Designing a nanobody against an SRPBCC domain-containing protein

The starting design is a nanobody that sits with its CDR3 loop against an SRPBCC domain-containing protein from Cytophagales, with CDR2 and part of the framework alongside. All structures and outcomes here are model predictions that no experiment has checked.

Target sequence: MASIKRVFQLELSPDEVFHKFINELGIWWPREYSWSQEKLQNINIEARKNGLCTETGPHGFRSDWGRVTEIDIPHSIVFKWQISPQRVPEPDPSKASTVSIQIEEGKSGSTNLFFEHRDFENHGEGAEEYMQAMDSEMGWDYILALFLKYATK

Starting nanobody: QVQLQESGGGLVQPGGSLRLSCAASGRTSSTDDMSWFRQAPGKEREFVAVAFGGGGRTFYADSVQGRFTVSRDDAKNTVYLQMNSLKPEDTAVYYCAIAKSGFGPPLPDYWGQGTQVTVSA

Folding the sequences together gives this model.
Amino acid sequence: MASIKRVFQLELSPDEVFHKFINELGIWWPREYSWSQEKLQNINIEARKNGLCTETGPHGFRSDWGRVTEIDIPHSIVFKWQISPQRVPEPDPSKASTVSIQIEEGKSGSTNLFFEHRDFENHGEGAEEYMQAMDSEMGWDYILALFLKYATK
Amino acid sequence: QVQLQESGGGLVQPGGSLRLSCAASGRTSSTDDMSWFRQAPGKEREFVAVAFGGGGRTFYADSVQGRFTVSRDDAKNTVYLQMNSLKPEDTAVYYCAIAKSGFGPPLPDYWGQGTQVTVSA
């Protein structure tokens, strides 16, 4: 199964790009793309190996949507995307897809960010439709456009 | 278990307008995302517009931005698509869809039967 790949060039240092993308995820992530919607309290990635990717909401709501498997700040982070095609948390990491962010210095003080979402076949039934939804203008194109707007303002 | 019924399709001249409705019945929630997709002959189904749940925002495909308006009436469990400045390229079967809220973009759980929109000179 093919992977989703996107490349961006930013007028920020690698440390700034990593921080805005990962540490400030909850500032720019679309609330519409959360279980808690308008009542969302936070979306977070613990930026460490085995760190949890979580959503918190009202009344003590907490849901883990992934886990960091590799990290080398500010150059890379890899985490499991543990959300099934039915949009529910998937605790079995063998049924998860993989998101990879690679960050390197580009020309003239710019920074290149390489985004990849792969291994959709691990999700099982519905995986192809899931990848197509993520690889669309409503999917990662929408989400990453919000990041770019945030990072370049 | 949700049932969706689209209505309002028809034949219209270029530049004209149509208003589609989609009534939902069964177990629905105001936090569900209600969306419109379309499928032209020989093409894959494509996203048109979404009215996010929870008093949320709307989002449109680039091809319809500024011409189409999606809205919802949660009291009636109904989503609408106002289509203005219609073009022959808008000719398709239009489907209503509902997705439960979740982390990531909506992936529809339920689909309607579709309503035909034909834009011809």
């Amino acid at each position: 199964m093919a992977s989703i790949k996107r490349v961006f060039q930013l007028e920020l240092s690698p440390d700034e790009v990593f921080h805005k993308f990962i540490n400030e995820l909850g500032i720019w992530w679309p609330r519409e793309y959360s279980w808690s919607q308008e009542k969302l309290q936070n979306i977070n990635i613990e930026a460490r190996k085995n760190g949890l990717c979580t959503e918190t909401g009202p009344h003590g709501f907490r849901s883990d949507w992934g886990r960091v498997t590799e990290i080398d700040i500010p150059h890379s982070i890899v985490f499991k995307w543990q959300i099934s095609p039915q949009r529910v948390p998937e605790p079995d990491p063998s049924k998860a897809s993989t998101v990879s962010i690679q960050i390197e210095e580009g020309k003239s003080g710019s920074t290149n960010l390489f985004f990849e979402h792969r291994d959709f076949e691990n999700h099982g039934e519905g995986a192809e439709e899931y990848m197509q939804a993520m690889d669309s203008e409503m999917g990662w194109d929408y989400i990453l456009a919000l990041f770019l707007k945030y990072a370049t303002k | 278990q949700v049932q969706l019924q689209e209505s309002g399709g028809g034949l219209v001249q270029p530049g004209g307008s149509l208003r589609l409705s989609c009534a939902a019945s069964g177990r629905t929630s105001s936090t569900d995302d209600m969306s419109w997709f379309r499928q032209a002959p020989g093409k894959e189904r494509e996203f048109v517009a979404v009215a996010f749940g929870g008093g949320g925002r709307t989002f449109y495909a680039d091809s319809v931005q500024g011409r189409f308006t999606v809205s919802r009436d949660d009291a009636k469990n109904t989503v609408y698509l106002q289509m203005n400045s219609l073009k022959p390229e808008d000719t398709a079967v239009y489907y209503c869809a509902i997705a439960k809220s979740g982390f990531g973009p909506p992936l529809p759980d339920y689909w309607g039967q579709g309503t035909q929109v034909t834009v011809s000179a």

Numbering runs sequentially along each chain and follows no antibody scheme. Residues belong to the nanobody unless marked as the target's.

In CDR3, F103 nestles among target W29, W35, I43, W65, W81 and I83, while G102 and G104 form backbone hydrogen bonds with target S34 and Y33. P105 and P106 rest on target Y33, and L107 lies against target P85, R87 and Y130. In CDR2, F52 covers target E32 and Y33, R57 forms a salt bridge with target E32, and F59 joins framework F47 at target M138. Each round makes its swaps in the best design so far.

Round 1. What happens with F59Y in CDR2 and K100I and P106G in CDR3? Result: Computed binding goes down, and the starting design stays. F59 touches target E137, M138 and Y142, whereas the tyrosine keeps only Y142. Glycine at 106 gives up proline's packing on target Y33 and M138, and I100 makes no steady contact. Lost hydrophobic packing is a plausible cause, though the swaps cannot be judged separately.

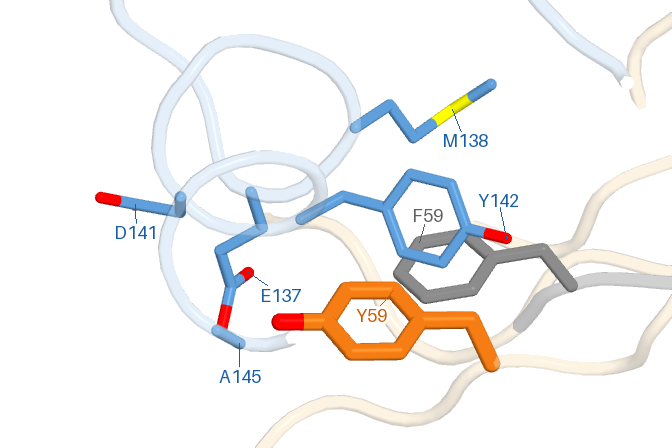
F59Y near target E137, M138 and Y142, with the old side chain gray, the new one orange and target residues blue. Dashes in these pictures mark polar contacts in a single prediction; only those that persist from model to model count as bonds in the text.

Round 2. How does the design fare with T28I and T31R in CDR1 and A99T in CDR3? Result: It is expected to be a stronger binder, and all three swaps carry forward. Where T31 only grazes target Q37, the longer arginine lies against it and hydrogen-bonds to Q37 and the backbone of target W35. T99 gains contact with target R87, while position 28 has no steady contact either way. The reach of R31 may help, but its contribution is not isolated.

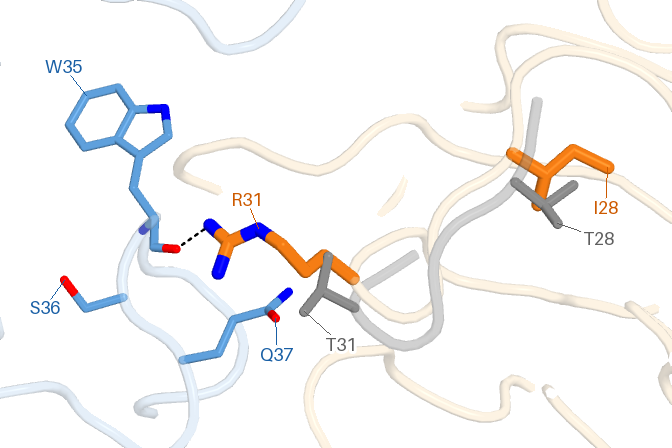
T31R and T28I, shown with target W35, S36 and Q37.

Round 3. What do F52Y in CDR2 and F103D and L107M in CDR3 do together? Result: The variant scores far below the round 2 design and is dropped. It has no reliable pose, so its contacts are unknown. Aspartate would put a charge into the hydrophobic pocket that F103 fills, a likely penalty, although the packing of F52 and L107 could also suffer.

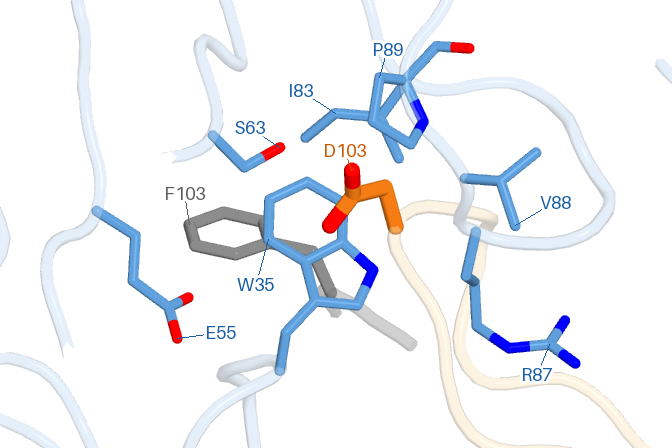
F103D laid onto the earlier design's pose, with target W35, E55, I83 and R87.

Round 4. What follows from G54R in CDR2 with T99W and G104I in CDR3? Result: The set is computed to be strongly unfavorable and is discarded. The model cannot place this variant with confidence. Beforehand, G54 and G104 hydrogen-bond through their backbones to target Q37 and Y33, and T99 touches target R87. Every replacement is bulkier, so crowding is possible at any of these sites.

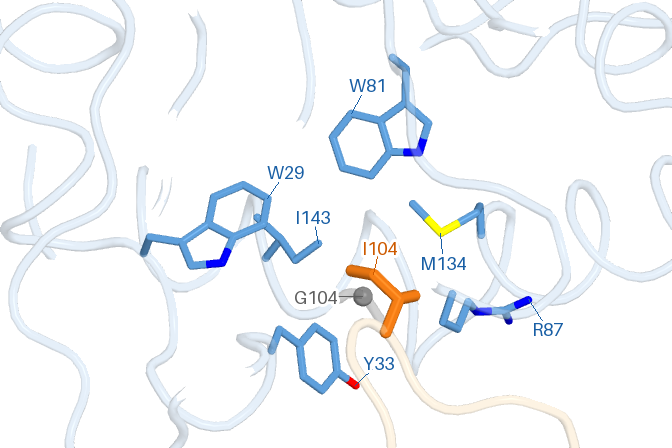
G104I among target W29, Y33, W81 and R87.

Round 5. What about G104N alone, in the middle of CDR3? Result: Computed binding drops sharply, so glycine stays. Asparagine leans on target R87 but loses the backbone hydrogen bond to target Y33, and F103 loses its own to target R87. The loop probably needs glycine's small size or backbone freedom to lie properly here.

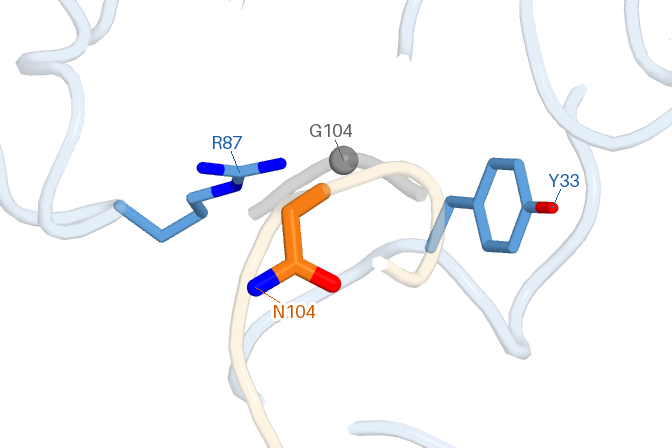
G104N beside target Y33 and R87.

Round 6. How does F103Y in CDR3 compare? Result: It scores below the best design so far and is not kept. Tyrosine retains the pocket contacts and adds a hydrogen bond to target E55. However, the backbone bonds from position 103 to target R87 and from G104 to target Y33 disappear. Accommodating the hydroxyl may shift the loop and cost more than the new bond returns.

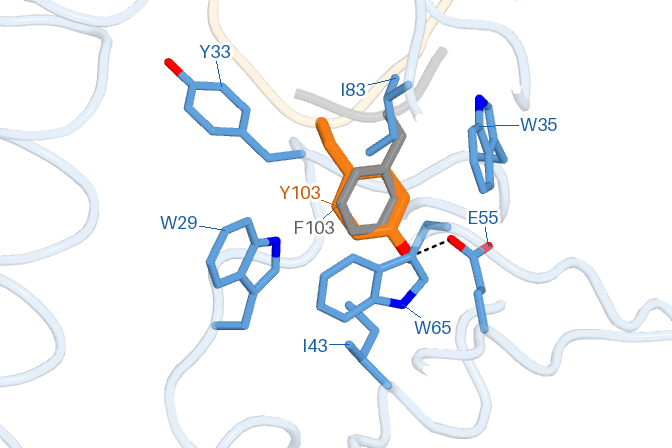
F103Y with target W29, W35, I43, E55 and W65.

Round 7. What is the effect of T99E and L107Q in CDR3? Result: This variant is expected to be a much weaker binder and is set aside. No dependable pose emerges. Glutamate might seem a good partner for target R87, which T99 touches, but glutamine replaces the hydrophobic leucine lying against target P85, E129 and Y130. Either swap could be responsible.

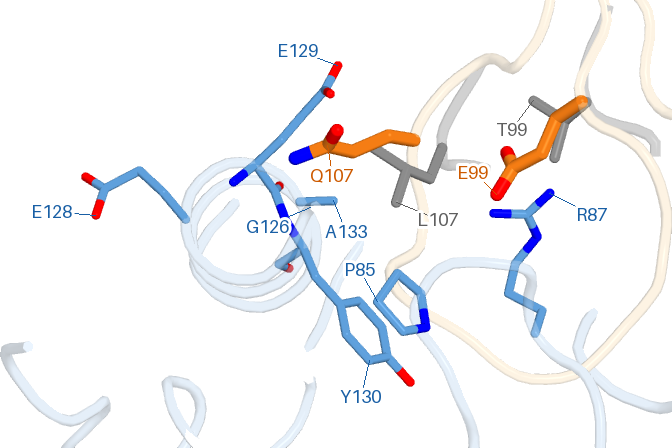
L107Q and T99E laid onto the earlier design's pose, with target P85, R87, E129 and Y130.

Round 8. What does D109E, near the end of CDR3, do? Result: The swap is computed to be unfavorable, and aspartate remains. Neither residue touches the target steadily, so direct contacts do not explain the result. T99 loses contact with target R87 and L107 with target Y130, which suggests an indirect effect on loop shape.

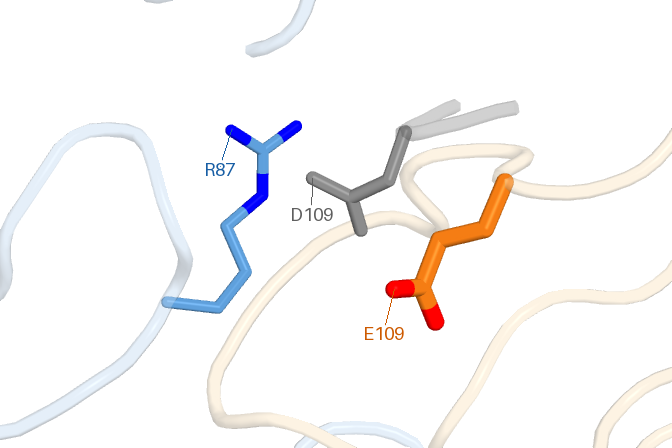
D109E, shown with target R87.

Round 9. How does P105A in CDR3 fare? Result: Computed binding goes up, and this becomes the best design so far. Alanine sits against target Y33, M134 and G139 just as proline does, and F52 gains contact with target Y142. The contacts say little about why it helps, though removing the proline ring may let the backbone settle more comfortably.

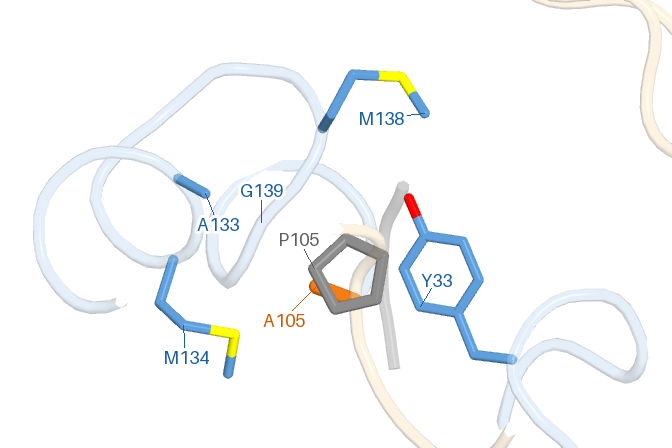
P105A with target Y33, M134 and G139.

Round 10. What happens with F103L in CDR3? Result: The variant is expected to be a weaker binder than the round 9 design, so phenylalanine stays. Leucine reaches the same pocket residues but loses the backbone bond to target R87. New interactions, including a salt bridge from D109 to target R87, do not compensate. A flat aromatic ring probably fills this tryptophan-lined space better.

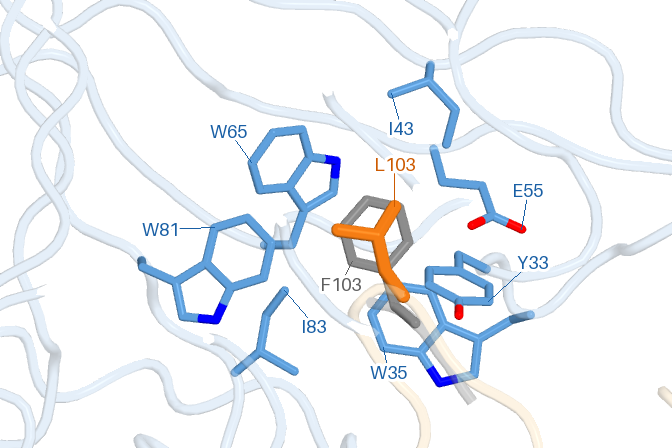
F103L among target W35, I43, W65, W81 and I83.

Round 11. What comes of R31Y in CDR1 with L107Y in CDR3? Result: The pair scores far below the best design so far and is dropped. Y31 keeps a backbone bond to target Q37 but loses arginine's packing there and its bond to target W35. Y107 retains target E129 and A133 while losing P85 and Y130. Both rings seem to fit less well, and their shares of the loss are unknown.

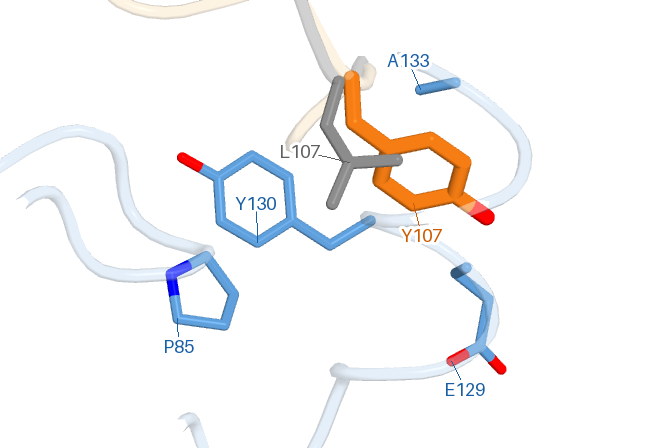
L107Y with target P85, E129, Y130 and A133.

Round 12. What if S101G accompanies F103Y in CDR3? Result: Computed binding falls steeply, and neither swap is kept. Position 101 has only glancing contact before and after. Y103 again bonds to target E55, while V50 loses target M138 and both T99 and K100 lose their interactions with target R87. Glycine might loosen the loop, but the parent also differs from round 6, so the larger drop cannot be assigned to S101G.

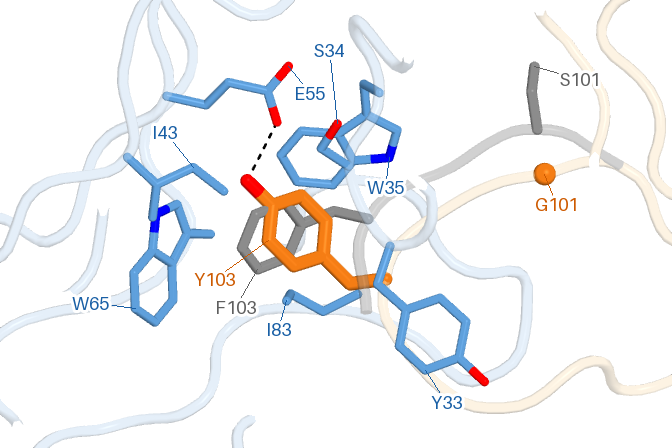
F103Y and S101G, shown with target W35, I43, E55 and W65.

Round 13. How does L107T in CDR3 do alone? Result: It is computed to be highly unfavorable, and leucine stays. T107 makes a backbone bond to target R87 but gives up leucine's packing on target P85, E129, Y130 and A133. G102 and F103 also lose their bonds to target R87. Threonine is probably too short and polar to cover this patch and steady the loop.

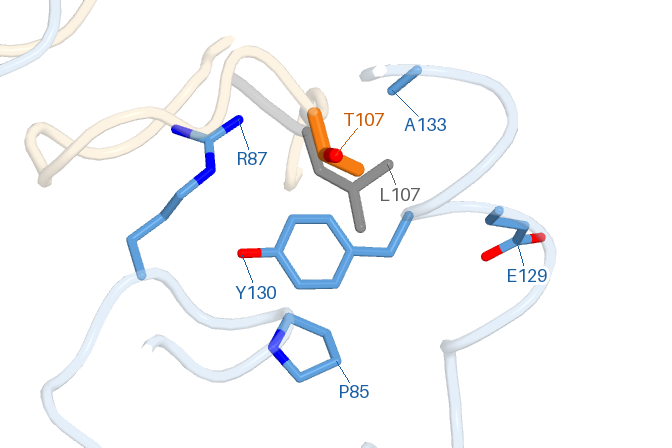
L107T with target P85, R87, Y130 and A133.

Round 14. What does A105V in CDR3 do? Result: Computed binding is essentially unchanged, and alanine is retained. Valine keeps target Y33, M134 and G139 and adds A133, while P106 loses target M138. The site appears to accept a slightly larger hydrophobic group without rewarding it.

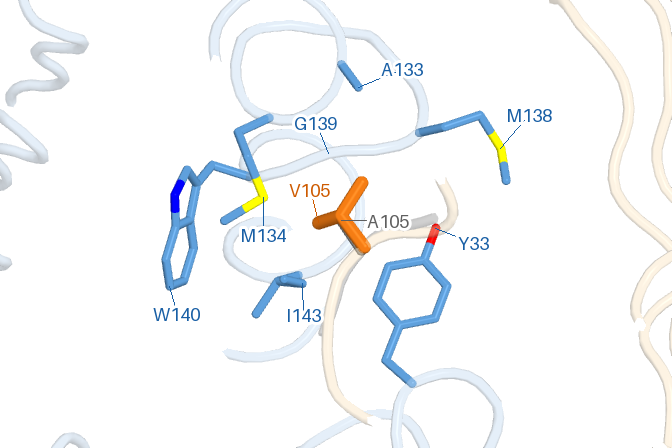
A105V with target Y33, A133, M134 and G139.

Round 15. What is the effect of G104Y in CDR3? Result: A much weaker binder is expected, so the swap is discarded. Tyrosine enters the pocket, touching target W29, W35, W81 and I83 and bonding to target E55. Yet the backbone bond to target Y33 is lost, and F52 and F59 come away from target M138. As with asparagine, a side chain here seems to disturb the fit despite making contacts of its own.

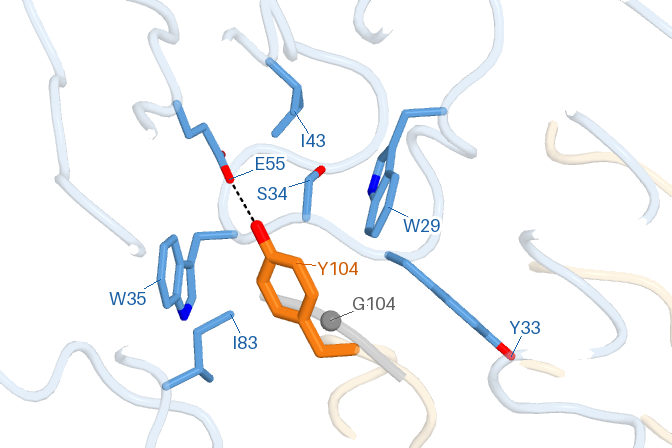
G104Y among target W29, Y33, W35, E55 and I83.

Round 16. How do F52L and F59W in CDR2 fare with G102T in CDR3? Result: Together they score far below the best design so far and are not kept. The variant's placement is too uncertain to read. Beforehand, both phenylalanines cover target M138 and Y142, and the G102 backbone bonds to target R87. Reshaping that cover or restricting the loop could each explain the loss.

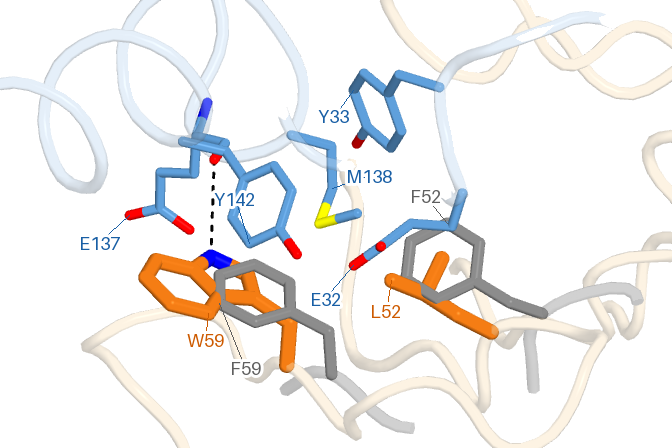
F52L and F59W with target E32, Y33, M138 and Y142.

Round 17. What happens with T99A and K100I in CDR3? Result: The pair is computed to be favorable and carries forward. Restoring alanine leaves position 99 only brushing target R87, while I100 keeps the backbone bond that K100 makes to it. Removing a positive charge near that arginine may help, but the contacts do not settle the cause. K100I also appears in the unfavorable set of round 1 and is never tested alone.

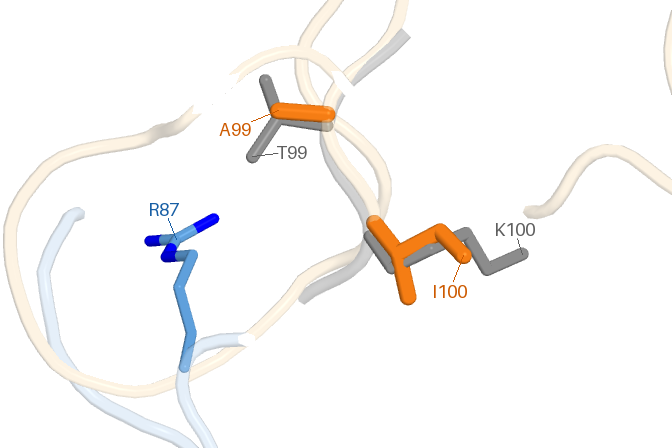
K100I and T99A beside target R87.

The round 17 design is the best overall. It carries T28I, T31R, K100I and P105A, has a confidently modelled interface, and is expected to be a much stronger binder than the start.

Final nanobody: QVQLQESGGGLVQPGGSLRLSCAASGRISSRDDMSWFRQAPGKEREFVAVAFGGGGRTFYADSVQGRFTVSRDDAKNTVYLQMNSLKPEDTAVYYCAIAISGFGAPLPDYWGQGTQVTVSA

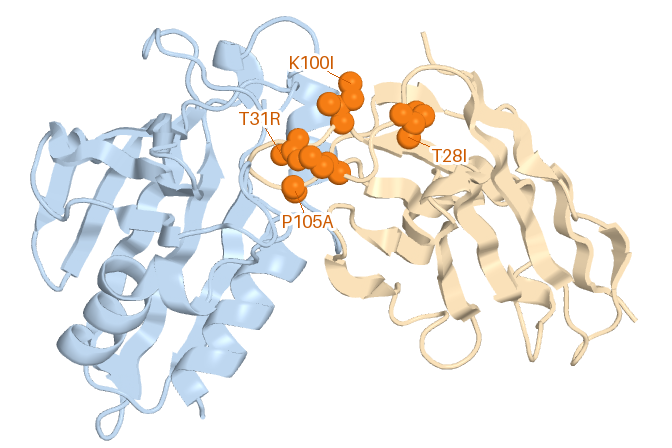
The final complex, with the target pale blue, the nanobody pale orange and side chains that differ from the start as orange spheres.

What does this target want from a binder? The predictions favor phenylalanine at 103 for the target's tryptophan-lined pocket, glycine at 104 for the backbone bond to target Y33, and alanine or valine at 105. Leucine is preferred at 107, against target P85, Y130 and A133. Target R87 is held by backbone hydrogen bonds from CDR3 and, in the final design, a salt bridge with nanobody D33.

Around this core, the favored design keeps F47, F52, F59 and P106 on target M138, R57 paired with target E32, and R31 reaching target W35 and Q37, though none of these is tested singly. The predictions argue against tyrosine or leucine at 103, a side chain at 104, a short polar residue at 107 and glutamate at 109. They also discourage gaining a side-chain contact at the expense of the CDR3 backbone's hydrogen bonds to the target.